Researcher: The target is the bacterial mitomycin resistance protein: MAESTRRLGDLISIGPAMLRDFELLRIRSVVQLARQNPERMYSTLNRLTGKRQDPCVLDTFCAAVAQAKNPRLPAEQCAWWYWSKKRKTGKK

The starting minibinder is: ESDDDFDAEEVANYAARNAESEEEIENFSPSLQKALGKEAYEELVKKLGEEKAKELIKKAYEKYKAQ

Here is the predicted structure of the unmutated complex.
């Protein structure tokens, strides 16, 4: 039962800038993150900062929420790059 | 759809968000490489060359710093 003891900084793709974003969103734990919607997180962050964040931020939120929901998520899906490609492919 | 639209700007933006200094970008510090991921790093360098990749990341870093 150690899966719920991960810290946000233990997640793959999550560096210092993303930890700051989680602070702004008032997300403080992996359990809390698992309940979030990445698109809503992105929209909320844009409103809080008054700036439109790059889409890579949304892609990273997708990677983070997926990892939070599944401690055994395949490494491919932990990388923000996977979510970037998925978003772009869906445009066709 | 045979061509992947590799978006060097998005990769550079992600790298810039994780850089703590311009020196980290210039040296491609180990922590920056780890945050970016090997696939994204290798593709960026393959497409642009190392010098232009660094220039693009530095440009993105200046944009974030100005905000």
């Amino acid at each position: 039962m150690a899966e719920s003891t991960r810290r946000l900084g233990d997640l793959i793709s999550i560096g210092p800038a993303m930890l700051r974003d989680f602070e702004l969103l008032r997300i403080r734990s992996v359990v809390q993150l698992a309940r979030q919607n990445p698109e809503r997180m992105y929209s909320t962050l844009n409103r809080l900062t008054g700036k439109r964040q790059d889409p890579c931020v949304l892609d990273t939120f997708c990677a983070a929420v997926a990892q939070a929901k599944n401690p055994r998520l395949p490494a491919e899906q932990c990388a923000w790059w996977y979510w970037s490609k998925k978003r772009k492919t869906g445009k066709k | 759809e045979s061509d992947d639209d590799f978006d060097a700007e998005e990769v550079a933006n992600y790298a810039a968000r994780n850089a703590e200094s311009e020196e980290e970008i210039e040296n491609f510090s180990p922590s920056l490489q780890k945050a970016l991921g090997k696939e994204a790093y290798e593709e960026l360098v393959k497409k642009l060359g190392e010098e232009k990749a660094k220039e693009l990341i530095k440009k993105a870093y200046e944009k974030y710093k100005a905000q």

Modeller: All structures and outcomes here are model-based predictions, and none has been tested experimentally.

Researcher: In the first trial, what would you expect E1M/R17K to do to binding strength?

Modeller: Probably nothing, so the starting design remains the reference. Binder position 1 makes no steady contact either way. The binder's R17 packs against target A17 and V57, forms a salt bridge with D21 and hydrogen-bonds to Q53. Lysine keeps only the A17 contact, so the others seem dispensable here, at least with the positive charge retained.

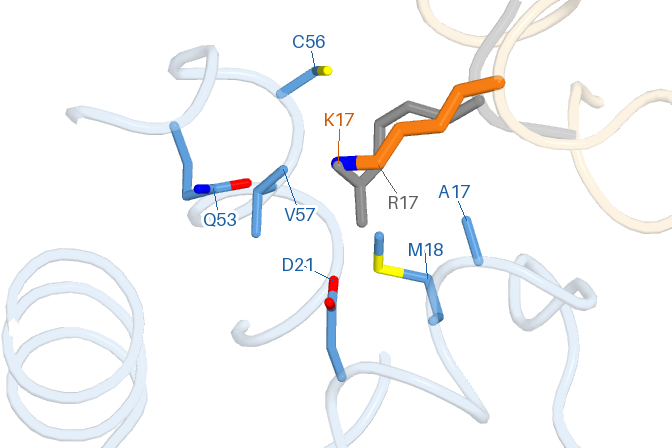
R17K near target A17, D21, Q53 and V57, with the old side chain gray, the new one orange and target residues blue. These views use one predicted model apiece and draw its polar contacts as dashes; the discussion ignores those that don't recur across predictions.

Researcher: If the reference acquires E10K/V11R, which way does binding move?

Modeller: Downward, the prediction says. Binder E10 forms salt bridges with target R87 and K88, despite lying near the acidic D59, while binder V11 rests against target W80 and W81. The variant cannot be placed confidently. Charge repulsion or a crowded tryptophan patch could each be responsible.

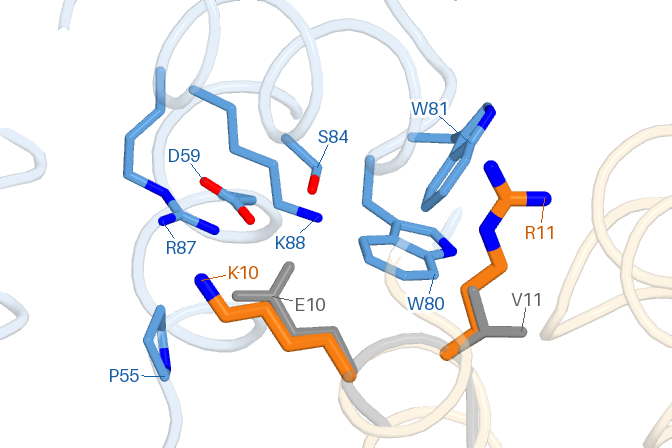
E10K/V11R laid onto the earlier pose, near target W80, W81, R87 and K88.

Researcher: What is the predicted effect of E1S/Y14H?

Modeller: Neutral. Binder position 1 still has no steady partner. Histidine preserves Y14's packing against target C56, T60 and W80 but drops its hydrogen bond to the S13 backbone, and binder E39 stops packing against target W81. A smaller ring apparently suffices in this setting.

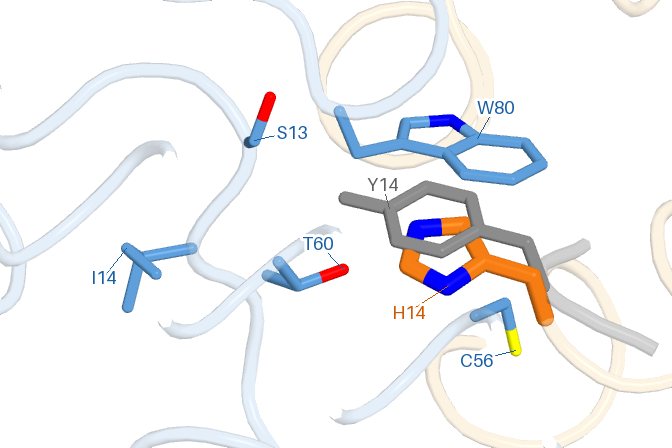
Y14H beside target S13, C56, T60 and W80.

Researcher: Would the binder bind better or worse after Y14H/N27T?

Modeller: Neither; the prediction is similar, and the reference is unchanged. Here the histidine hydrogen-bonds to target T60 and packs against T60 and W80, while binder position 27 has no steady contact before or after. Again, tyrosine's bond to target S13 looks optional.

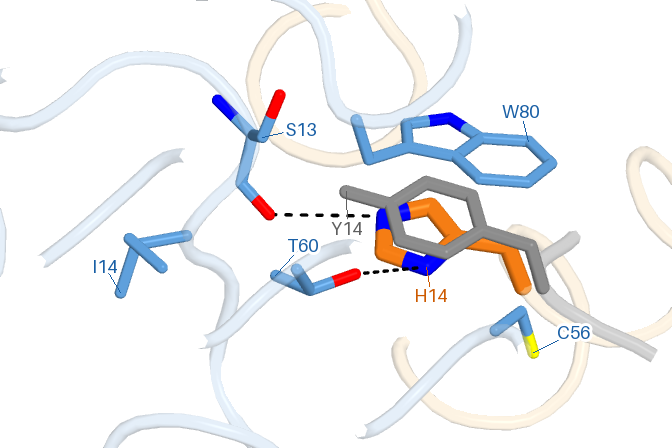
Y14H with target S13, C56, T60 and W80.

Researcher: Does the F6Y/Y64Q variant still hold onto the target as well?

Modeller: Yes, about as well in the model, so it is not adopted. The binder's loop residue F6 leans on target W81, whereas tyrosine only grazes K88. In the binder's last helix, glutamine gives up Y64's hydrogen bond to target D54. Neither original contact appears essential.

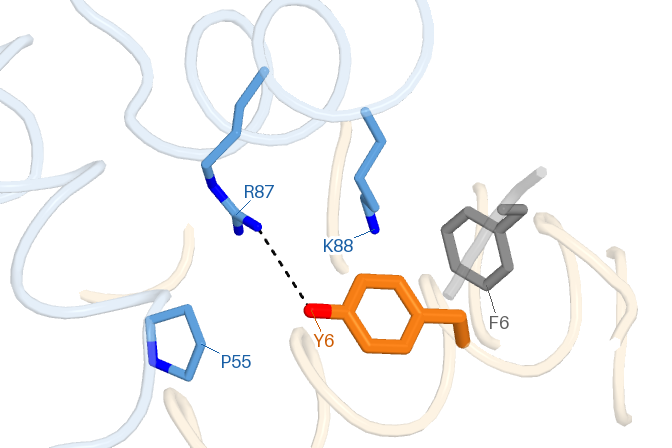
F6Y near target P55, R87 and K88, with the old binder laid onto the new pose.

Researcher: Would Y14F/N18W compromise the binder's hold?

Modeller: Unlikely; the predicted hold tightens greatly, and this becomes the reference. Both sit in the binder's first helix. Phenylalanine lacks the hydroxyl for hydrogen bonding and packs against target S13, C56 and W80. N18 only brushes target G15 and P16, but tryptophan lies against S13 and G15. Binder R17 also trades its hydrogen bond to target Q53 for a backbone one with A17. Glycine leaves the target backbone accessible to a broad ring, so greater surface burial is a plausible reason, though neither substitution is isolated.

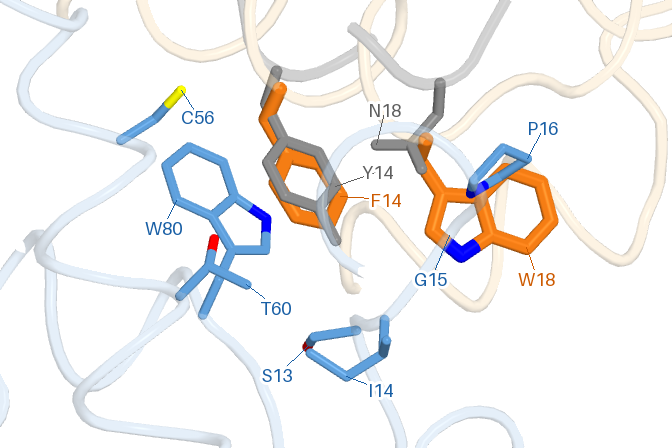
Y14F/N18W beside target S13, G15, P16, C56 and W80.

Researcher: What would you expect from A35F/A40Y?

Modeller: Much weaker predicted binding, with no reliable pose. Binder A35, in the third helix, skims target S13 and W80, and A40, in the fourth, packs against W81. There may be too little room for both rings, either at the interface or within the binder's own fold.

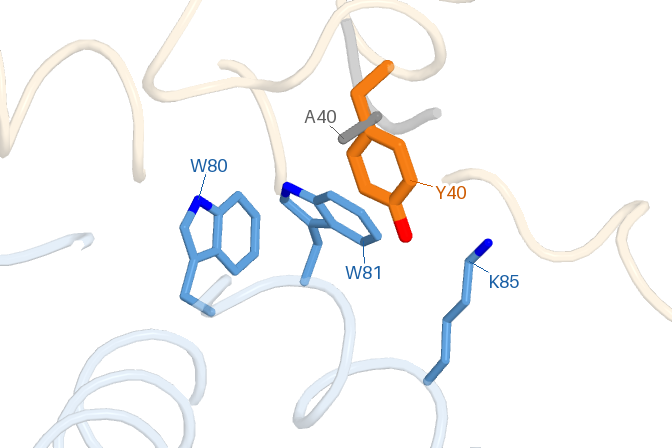
A40Y near target W80, W81 and K85.

Researcher: Suppose the reference takes on E10D/F14M. Where does binding go?

Modeller: Sharply downward in the prediction. The shorter aspartate keeps the salt bridge to target K88, loses the one to R87 and packs against C56 instead of P55. Methionine touches target C56, V57 and W80 but leaves S13. The pose shifts, and despite new contacts elsewhere, binder N13 loses its hydrogen bond and packing with target D54. Glutamate's reach, phenylalanine's rigid ring or both may keep the helix seated.

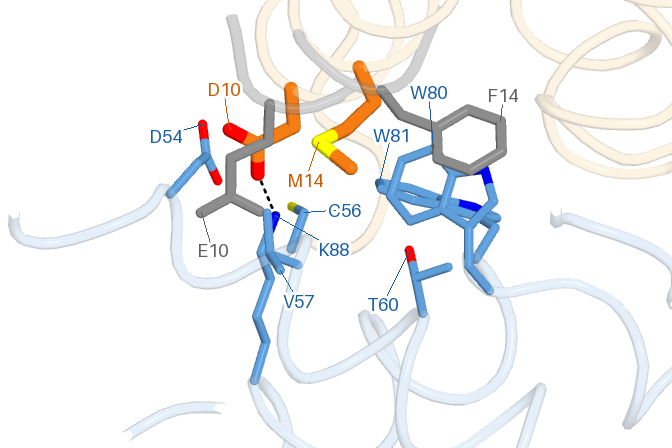
E10D/F14M among target D54, C56, V57, W80 and K88.

Researcher: What is the modelled effect of E10K/F14S?

Modeller: Negative, and strongly so. No dependable pose emerges, so I can only reason from the reference. Lysine would bring positive charge toward target R87 and K88, and serine is too small to cover C56 and W80 as phenylalanine does.

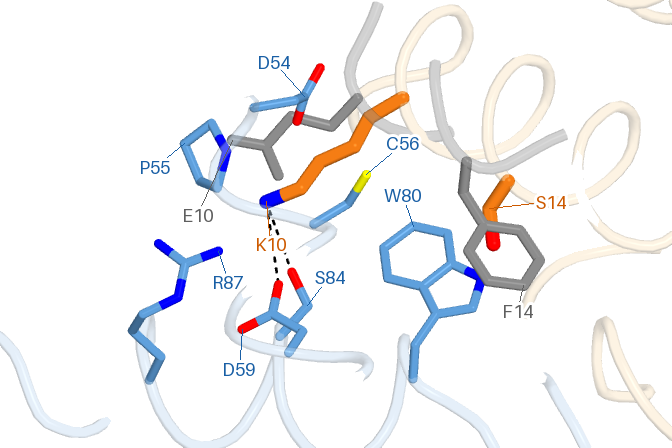
E10K/F14S near target C56, D59, W80 and R87.

Researcher: Is binding better or worse after R17E/E20D?

Modeller: Worse, as computed. Glutamate at binder position 17 loses the salt bridge to target D21 and the backbone bond to A17, and only grazes A17, C56 and V57. The binder's loop residue 20 packs against target P16 either way. Binder L36 also loses its backbone hydrogen bond to target W80. Since lysine is tolerated without the D21 bridge, I suspect the trouble is partly an acid placed near another acid.

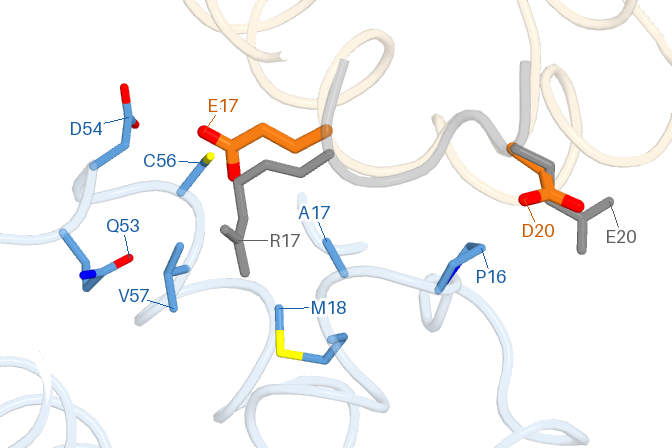
R17E/E20D beside target P16, A17, C56 and V57.

Researcher: Does V11I/F14H hold on as well as the reference?

Modeller: No, it is predicted to hold far less well, and its placement is uncertain. Isoleucine adds bulk where valine meets target W80 and W81, and histidine makes the ring facing C56 and W80 more polar. Histidine is tolerated in place of the original tyrosine, so the cost may come from isoleucine, from giving up phenylalanine beside binder W18, or from both.

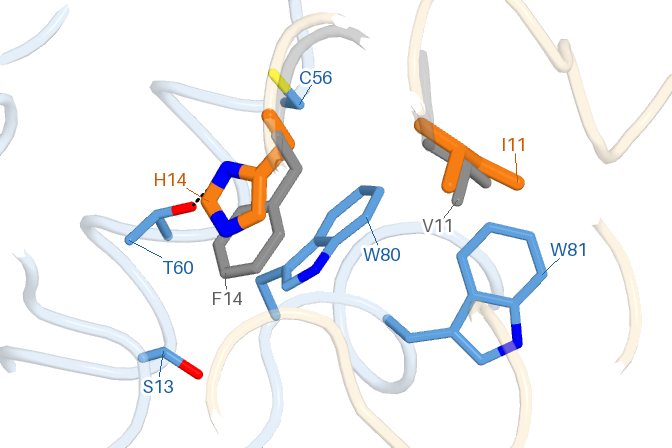
V11I/F14H near target S13, C56, W80 and W81.

Researcher: Is E10R/Q67D likely to compromise the hold?

Modeller: Yes, the model expects it to loosen. Arginine packs against target C56 and W80, but faces R87 and K88 with a like charge where glutamate forms salt bridges. At the binder's C-terminus, aspartate loses only a faint touch on target K51. That makes charge reversal at position 10 the likelier cause.

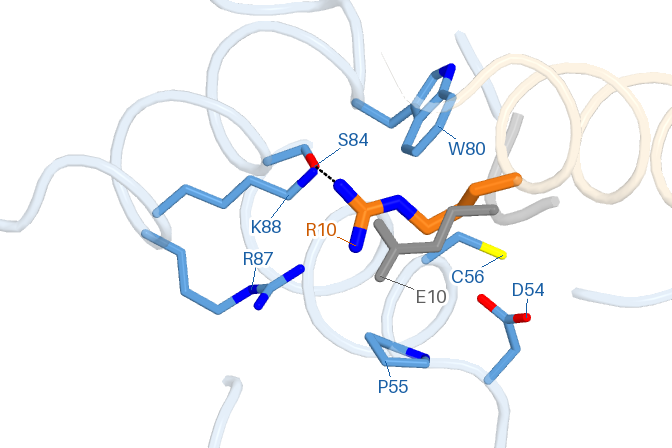
E10R among target C56, W80, R87 and K88.

Researcher: What should R17H/A40F do to binding strength?

Modeller: Probably weaken it. Histidine packs against target A17, M18 and V57, without arginine's salt bridge to D21 or backbone bond to A17. Phenylalanine at binder position 40 still meets target W81, but binder F6 and V11 lose contact with that tryptophan. The larger ring may displace them, and a new salt bridge from binder D7 to target K88 does not appear to compensate.

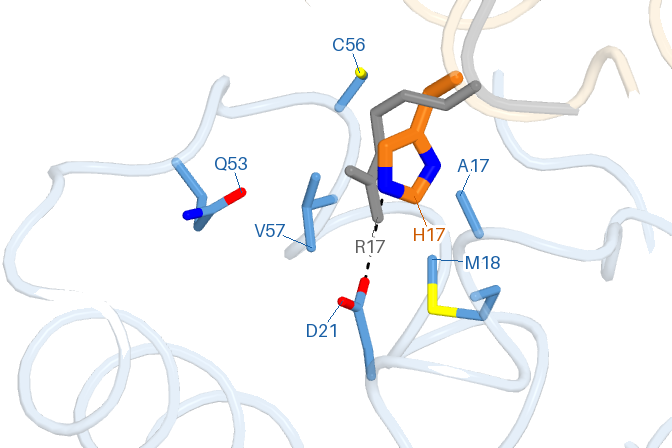
R17H near target A17, M18, D21 and V57.

Researcher: With V11H/Q67S, which direction does binding take?

Modeller: Steeply down, according to the model. Histidine still lies against target W80 and W81, and the terminal serine packs against K51. However, other residues of the binder's first helix lose packing: E10 with target P55, R17 with A17, and W18 with S13. A larger, more polar side chain at position 11 may nudge the helix out of place.

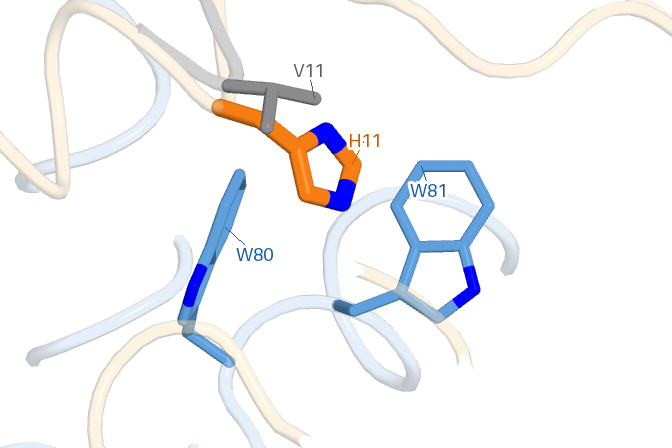
V11H beside target W80 and W81.

Researcher: What is the prediction for D3S/D5T?

Modeller: Positive, and this becomes the reference. Both substitutions remove acids from the binder's N-terminal loop. Position 3 has no steady contact before or after, and at position 5 a backbone hydrogen bond to target K88 gives way to a light touch. Binder E10 is no longer close to target D54, which might ease repulsion, but the contacts offer little explanation.

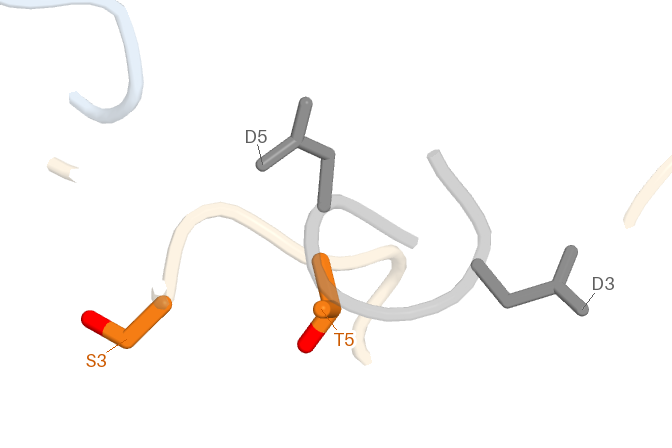
D3S/D5T, with no target residue close enough to be drawn.

Researcher: Would binding be better or worse after E1S/E62K?

Modeller: Better, in the prediction, so both are carried forward. Neither the binder's first residue nor position 62, in its last helix, makes steady contact with the target before or after. The contacts do not account for this gain.

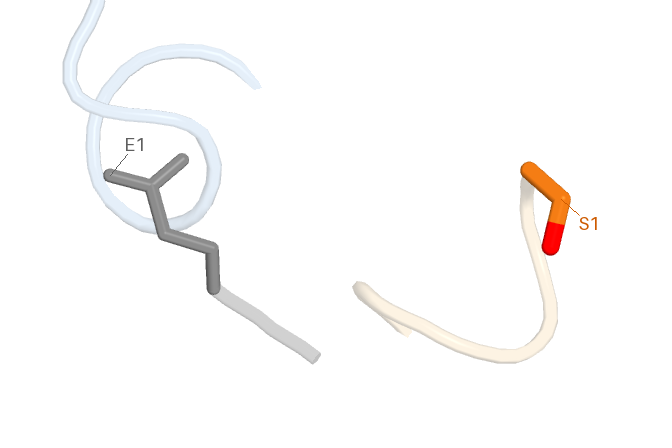
E1S, with the old binder laid onto the new pose and no target residue near enough to be drawn.

Researcher: Which design is best overall?

Modeller: The one carrying E1S/D3S/D5T/Y14F/N18W/E62K, which has a confidently modelled interface and is predicted to bind far better than the start: SSSDTFDAEEVANFAARWAESEEEIENFSPSLQKALGKEAYEELVKKLGEEKAKELIKKAYKKYKAQ

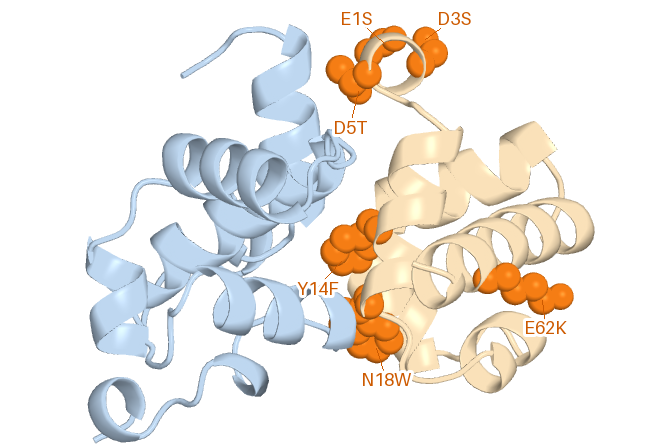
The whole final complex, with the target pale blue, the binder pale orange and side chains that differ from the start as orange spheres.

Researcher: What does this target want from a binder?

Modeller: The predictions favor an interface carried by the binder's first helix, with aromatic F14 against target S13, C56 and W80, and broad W18 over S13 and G15. They favor compact, nonpolar V11 against target W80 and W81, and a long acid at binder position 10 reaching R87 and K88. Binder N13 hydrogen-bonds to target D54, and position 17 seems to suit a long, positive side chain near target A17 and D21.

Around that core, binder L36 makes a backbone hydrogen bond to target W80, A40 and E39 pack against W81, and E39 pairs with K85. In the final model, binder T5 also packs against target K85 and K88. Fewer acids at the binder's N-terminus accompany modelled gains, for unclear reasons.

The predictions argue against positive or shortened side chains at binder position 10, bulkier ones at 11, replacing F14 once it is paired with W18, an acid or histidine at 17, and large rings at 35 and 40. Each of these comes paired with another substitution, so individual blame remains an inference.